How does a binder cover greasy side chains without stranding the charged groups between them? That is the problem posed by this site on a PIN domain nuclease from unclassified Syntrophobacterales, where helices and loops set tryptophan and leucine beside glutamate and arginine. Our binder is a nanobody. All structures here are predictions, and every binding outcome is inferred from them without any measurement.

The target, possibly one domain of a larger protein: MIAVDTNILVRYAVKDDRRQTLLATNFLASHQCYVLKTVLLELIWVLSSPLGYQLGRAMVVGRVRHILGLPTVAMEEALQAAQALDWYLGLVQSCRLNQILTNDSGY

The starting nanobody: QVQLVESGGGLAQAGGSLRLSCAASGRTSGILAMAWFRQPPGKEREFVAAGLSASGITYYADSVKGRFTISRDNAKNTVYLQMNSLKPEDTAVYYCAAEGYESIPDGFEFDYWGQGTQVTVSS

Structure prediction before any mutation:
Amino acid sequence: MIAVDTNILVRYAVKDDRRQTLLATNFLASHQCYVLKTVLLELIWVLSSPLGYQLGRAMVVGRVRHILGLPTVAMEEALQAAQALDWYLGLVQSCRLNQILTNDSGY
Amino acid sequence: QVQLVESGGGLAQAGGSLRLSCAASGRTSGILAMAWFRQPPGKEREFVAAGLSASGITYYADSVKGRFTISRDNAKNTVYLQMNSLKPEDTAVYYCAAEGYESIPDGFEFDYWGQGTQVTVSS
């Protein structure tokens, strides 16, 4: 099982370059991939940020859910990640994305 | 609760180089991204470069791409901006900024800012 890099997930999610999309797709198809919480947060940032792709929340959540639903992909603390995506989309009022994903990360 | 301190600004000739540093202190384990912005005289603050903490993915404004390089020393919690082939239009106050994980819903607001360092490029 391989901890997947944010770059691979971005290439797969955005599909703005045919060659890079093919490489990312083949990587995700041929390896057992593990998505860390920090990588999920970076992916959301890249997809949503004005400095990145500026996608709306529904588009971001849809692309992230598609990735996390791939048969080769496992998510760190998958239940908490699903709740974070519900909150990000505006479906859950009492939780915050950073609280769910960073989980008492005070150092 | 992150403090950012810039250094390395000063006077340079056109075509020259400068290296800016930004040291982060405090609760730095929560930093998602660090960035450089600049405010030219009489203009609004503009984006220069950014880097993500975990992946190292970098972003550059078109006006600096190929000339400026952002890098990070995670052990020192320091981000650098190597500025090569300087032009008079690079003259500005340069600001270091950091975005924490708690700001992800908004994705475009940096939570922490330094006080800035002046870069002046003579023609």

Numbering runs sequentially along each chain, without an antibody scheme. The nanobody's CDR1 and CDR2 loops meet the target's Glu42 and Trp45, while CDR3 spreads from the target's Pro50 to its Leu97. Each variant is built on the current lead, initially the starting design, and compared with it.

We begin with L32R and G107S. The binder's Leu32, in CDR1, rests on the target's Glu42 and Trp45, while Gly107 in CDR3 grazes Trp45, Ser49 and Pro50. The variant scores below the lead and cannot be placed reliably. Arginine might have paired with the glutamate, but burying its charge beside tryptophan may be costly.

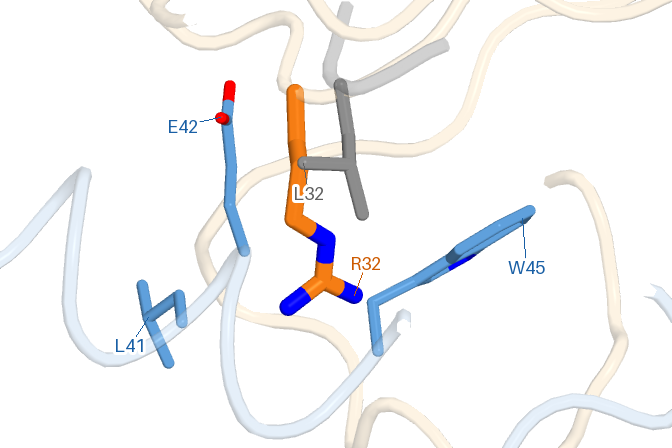
L32R beside the target's Leu41, Glu42 and Trp45, with the old side chain gray, the new one orange and target residues blue. Only one of the repeated predictions is pictured each time, with dashes for its possible hydrogen bonds; only those that persist from model to model count as bonds in the text.

I57V shortens a CDR2 side chain lying against the target's Thr6 and Asn7, and G107V enlarges the same peripheral glycine. This variant is a poorer predicted binder, with no dependable pose. Both variants so far replace Gly107, so the loop may need its flexibility, although neither isolates that change.

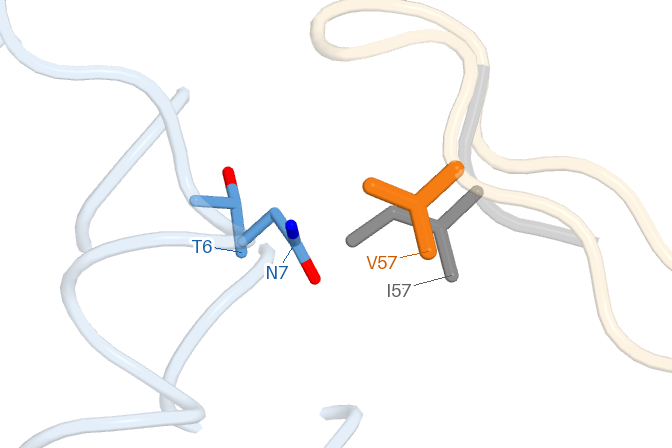
I57V near the target's Thr6 and Asn7.

A54V and Y59F both fall in CDR2, where Ala54 hydrogen-bonds through its backbone to the target's Glu42 and Tyr59 leans on Trp45. By the model, the pair is more likely to bind, and it becomes the current lead. Val54 keeps the bond and adds packing against Glu42, Phe59 stays on Trp45, and the binder's Pro105 gains contact with the target's Tyr88. Extra nonpolar contact plausibly helps, and the tyrosine hydroxyl seems dispensable.

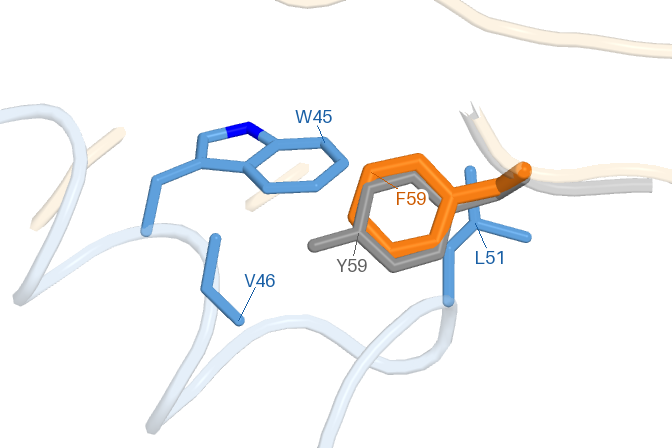
Y59F with the target's Trp45, Val46 and Leu51.

Next come L52F, F59M and Y101K. The binder's Leu52 covers the target's Glu42 and Trp45, Phe59 also meets Trp45, and Tyr101 in CDR3 lies on Leu41, Asn98 and Thr102. The variant scores far below the lead, and its placement is uncertain. Crowding at 52, a missing ring at 59 or a charge beside the target's leucine could each be responsible.

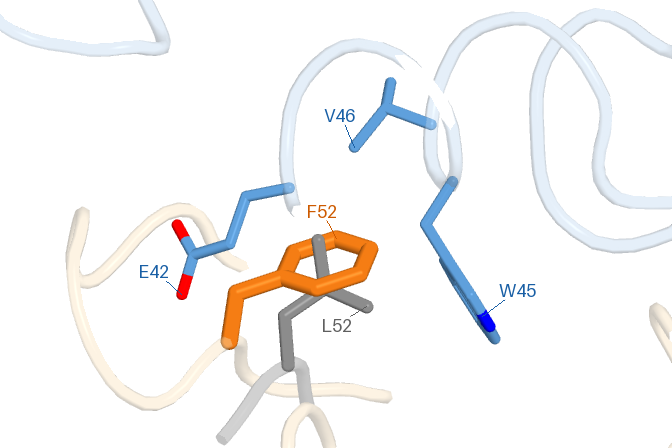
L52F near the target's Glu42, Trp45 and Val46.

V54A, P105Y and D106M replace the valine on the target's Glu42, a CDR3 proline contacting Trp87 and Tyr88, and an aspartate salt-bridged to Arg57. Together they are expected to reduce affinity. Ala54 keeps only its backbone bond, Tyr105 meets the target's Leu91 instead, and Met106 finds no stable partner. The lost packing and ion pair may both matter.

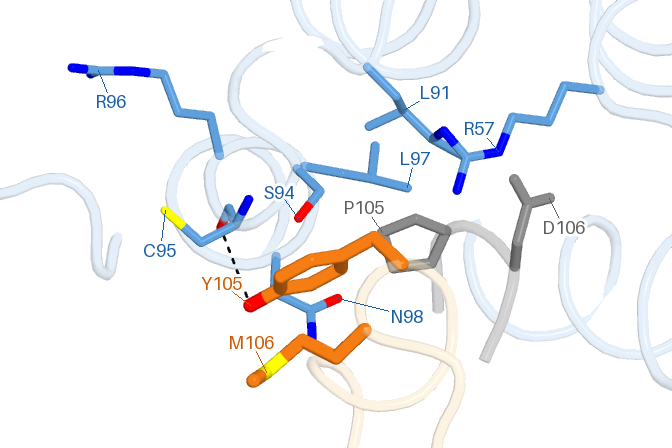
P105Y and D106M among the target's Arg57, Leu91 and residues Ser94 to Asn98.

V54L and P105G revisit the valine on the target's Glu42 and the proline on Trp87 and Tyr88. The result is a better predicted binder and takes over as lead. Leu54 retains the backbone bond while reaching the target's Thr38 and Val39, and the Gly105 backbone bonds to Arg57. The binder's Phe59 adds contacts with Val46 and Gly52, and its Tyr101 with Leu101. Broader packing apparently outweighs several losses, including the Asp106 salt bridge.

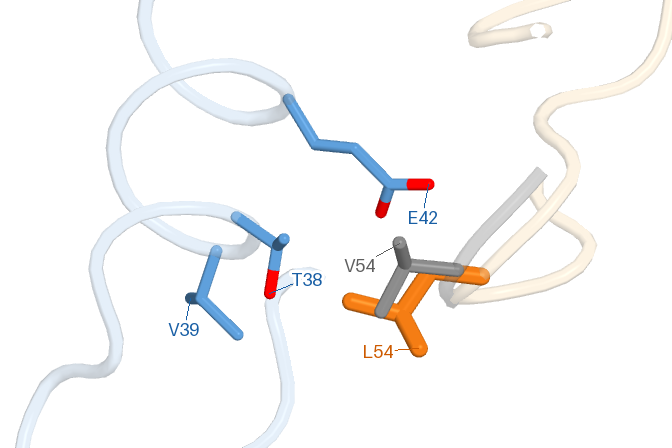
V54L against the target's Thr38, Val39 and Glu42.

Now consider L32I, E102L and F110Y. The binder's Leu32 touches the target's Trp45, the Glu102 backbone bonds to Asn98, and Phe110 sits on Leu51. The model makes this variant much less likely to bind. Ile32 actually touches more, reaching Leu41 and Glu42, but Leu102 disengages and Tyr110 only brushes Trp45. The binder's Asp106 also loses a bond to Asn98, suggesting that a loosened CDR3 outweighs any gain in CDR1.

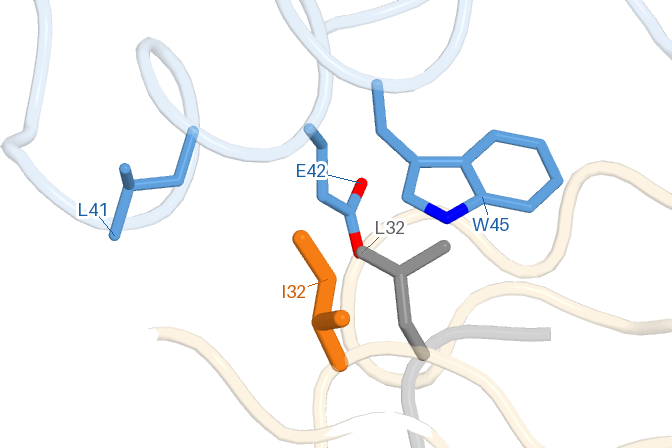
L32I beside the target's Leu41, Glu42 and Trp45.

L52W, S55D and D106N alter the leucine over the target's Glu42 and Trp45, a serine bonded to Glu42 through both backbone and side chain, and the aspartate bonded to Asn98. The variant is a far poorer predicted binder, without a trustworthy pose. Aspartate would put a negative charge where a hydroxyl served the glutamate, and tryptophan may be too bulky at 52.

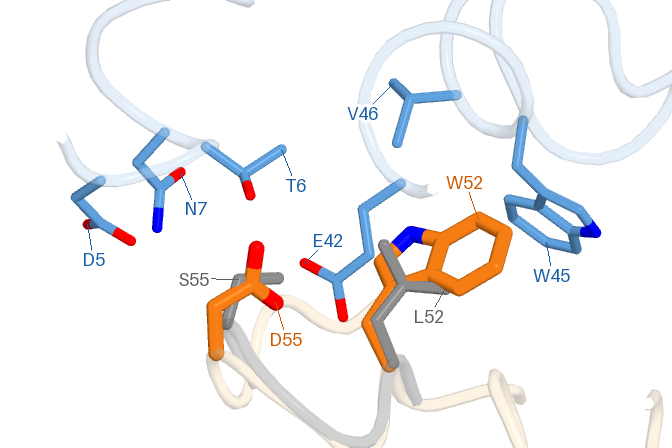
S55D and L52W, laid onto the earlier design's pose, near the target's Thr6, Asn7, Glu42 and Trp45.

Y101Q, E102S and G105Y are all in CDR3. The old residues respectively cover the target's Leu41 and Leu101, bond to Asn98 and bond to Arg57. This combination scores below the lead. Gln101 keeps only Leu41, Ser102 has no lasting contact, and Tyr105 trades the Arg57 bond for packing on Leu91. Glutamine is probably a poorer cover for two leucines than an aromatic ring.

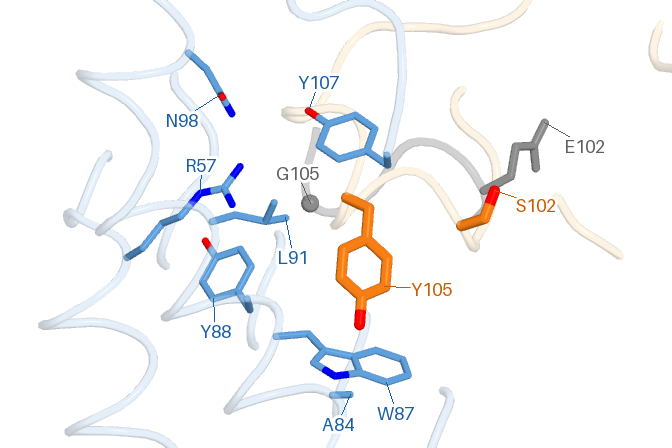
G105Y and E102S with the target's Arg57, Trp87, Tyr88, Leu91 and Asn98.

A50P changes a CDR2 alanine that skims the target's Leu51, and Y101W enlarges the ring on Leu41 and Leu101. The pair is expected to reduce affinity sharply, and no pose is convincing. Proline could distort the backbone leading into CDR2, or the indole may not fit.

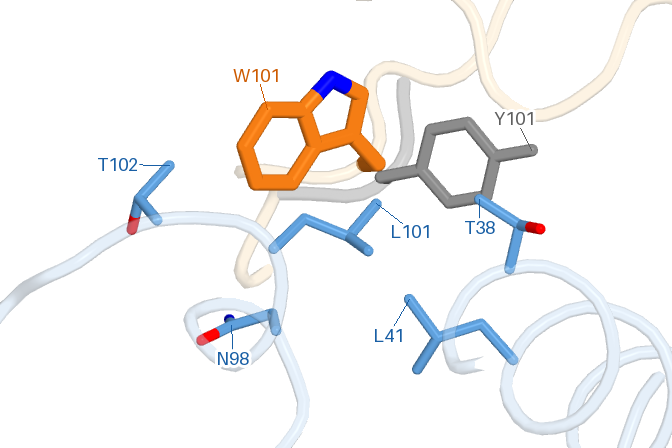
Y101W, laid onto the earlier design's pose, near the target's Thr38, Leu41, Asn98, Leu101 and Thr102.

L54I and D106K replace the leucine spanning the target's Thr38, Val39 and Glu42 and the aspartate bonded to Asn98. By the model, binding becomes less likely. Ile54 holds only Glu42, and Lys106 has no steady partner. Isoleucine branches closer to the backbone, which may explain why it misses residues that leucine reaches.

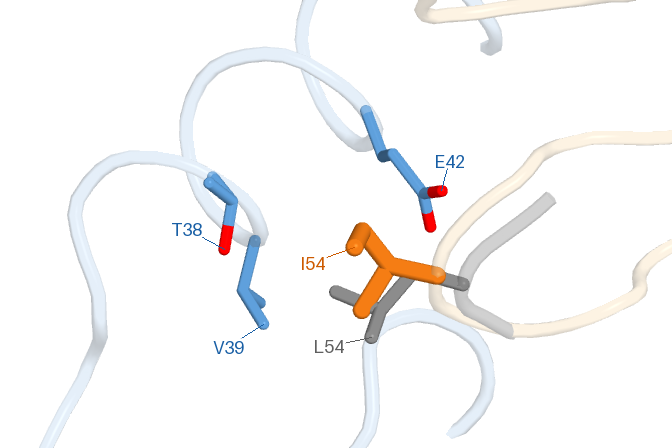
L54I beside the target's Thr38, Val39 and Glu42.

G107D, F108I and F110H act on the far end of CDR3. Gly107 has no regular contact, Phe108 covers the target's Trp45, Ser49 and Pro50, and Phe110 meets Leu51. The variant scores well below the lead. Asp107 barely reaches the target's Arg57, and neither Ile108 nor His110 stays engaged. Losing both phenyl rings probably uncovers this nonpolar patch.

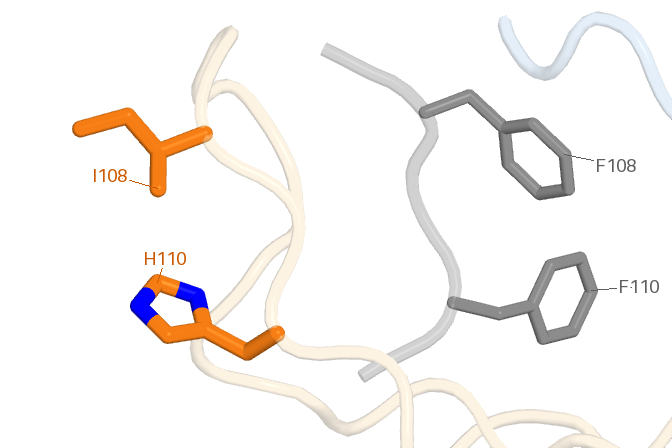
F108I and F110H, with the old binder laid onto the new pose and no target residue close enough to draw.

S53T and D106F change a CDR2 serine at the fringe of the target's Glu42 and the aspartate bonded to Asn98. The result is a poorer predicted binder. Thr53 stays marginal, Phe106 settles on the target's Ser94, and the pose shifts. Contacts with the target's Val46, Leu101 and Asn98 disappear, so the new packing may come at the expense of the wider fit.

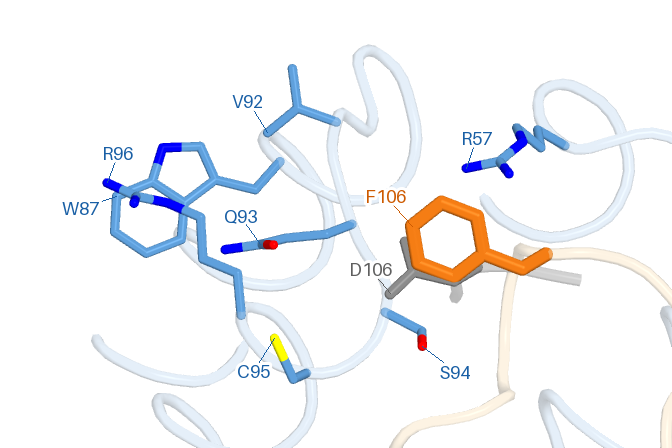
D106F near the target's Arg57, Trp87, Ser94 and Arg96.

S53M, E99M and D106Y replace that same serine and aspartate, along with a CDR3 glutamate hydrogen-bonded to the target's Trp45. These changes are expected to enhance affinity, and all three pass into the current lead. Met53 remains marginal, Met99 packs against Trp45, and Tyr106 lies on the target's Arg96, although the binder's Phe110 leaves Leu51 and its Phe59 leaves Val46. Methionine suits an indole face and tyrosine can stack with arginine, so either may supply the gain.

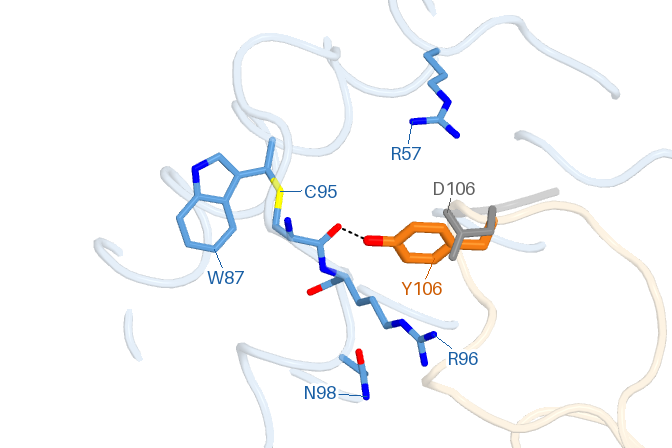
D106Y near the target's Arg57, Trp87, Cys95, Arg96 and Asn98.

G105P and Y106D restore two starting residues, replacing the glycine bonded to the target's Arg57 and the tyrosine on Arg96. The variant is far less likely to bind, by the model. Pro105 touches the target's Trp87, Asp106 has no consistent partner, and the binder's Tyr101 leaves Thr38 and Leu101. A pair tolerated earlier evidently need not suit an altered interface.

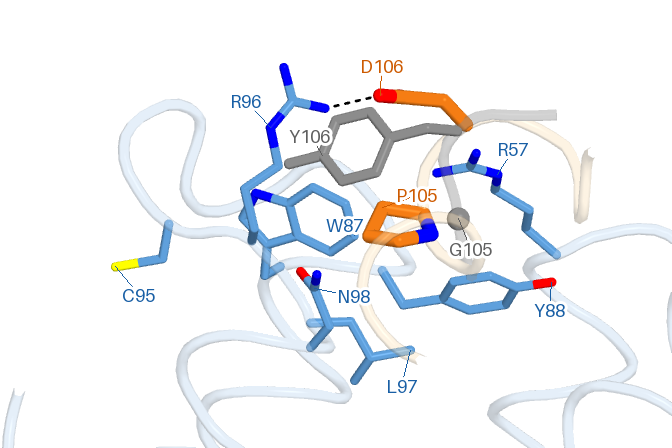
G105P and Y106D with the target's Arg57, Trp87, Tyr88, Arg96 and Asn98.

R27E reverses a CDR1 charge that has no steady target contact, while Y106N removes the ring from the target's Arg96. The variant scores far below the lead. Glu27 stays unengaged, Asn106 scarcely reaches Arg96, and the binder's Tyr101 again leaves Leu101. Losing the tyrosine is the likelier cause, though a longer-range charge effect remains possible.

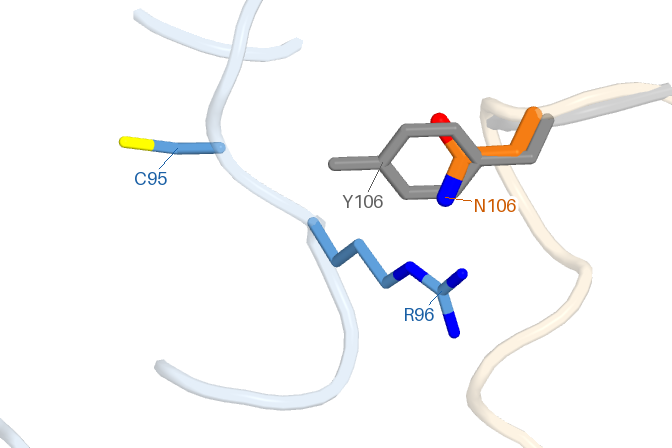
Y106N beside the target's Cys95 and Arg96.

M53K and F59V alter the methionine at the edge of the target's Glu42 and the ring spanning Trp45, Leu51 and Gly52. This is a much poorer predicted binder. Lys53 forms no salt bridge with Glu42, and Val59 keeps only Leu51. Valine is probably too short to cover the patch, and the return of the binder's Phe110 to Leu51 does not compensate.

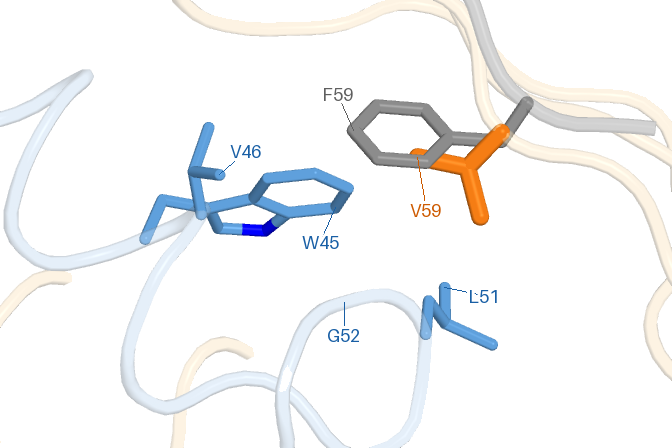
F59V with the target's Trp45, Val46, Leu51 and Gly52.

The best design overall therefore carries S53M, A54L, Y59F, E99M, P105G and D106Y. It is a far better predicted binder than the start, and its interface is modelled with confidence.

Its sequence: QVQLVESGGGLAQAGGSLRLSCAASGRTSGILAMAWFRQPPGKEREFVAAGLMLSGITFYADSVKGRFTISRDNAKNTVYLQMNSLKPEDTAVYYCAAMGYESIGYGFEFDYWGQGTQVTVSS

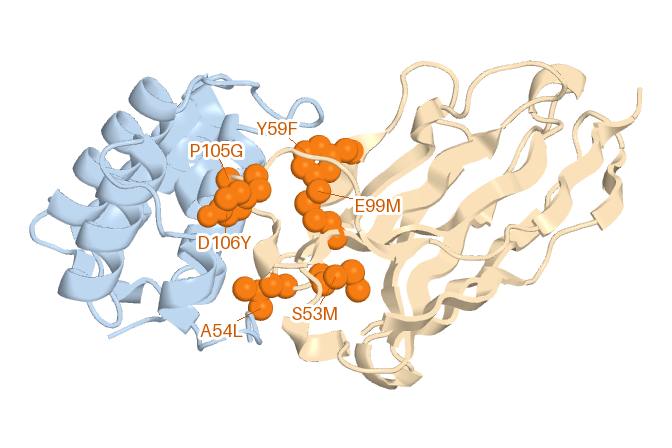
The final complex, with the target pale blue, the binder pale orange and side chains differing from the start as orange spheres.

What does this target want? The predictions favor a nonpolar surround for its Trp45, supplied by the binder's Leu32, Leu52, Phe59, Met99 and Phe108. The target's Glu42 takes hydrogen bonds from the backbone at binder position 54 and from Ser55, while leucine at 54 extends the packing to Thr38 and Val39. At the edges, the binder's Ile57 covers Thr6 and Asn7, and framework Phe47 covers Leu51. In CDR3, the predictions favor Tyr101 across the target's Leu41 and Leu101, Ile104 on Leu41 and Leu97, Gly105 offering its backbone to Arg57, and Tyr106 against Arg96.

They argue against new charges at binder positions 32, 55 and 101, aromatic bulk at 52, loss of the rings at 59, 101, 106 and 108, and replacement of Gly107. Since every variant combines changes, these preferences are stronger evidence about combinations than about any single residue.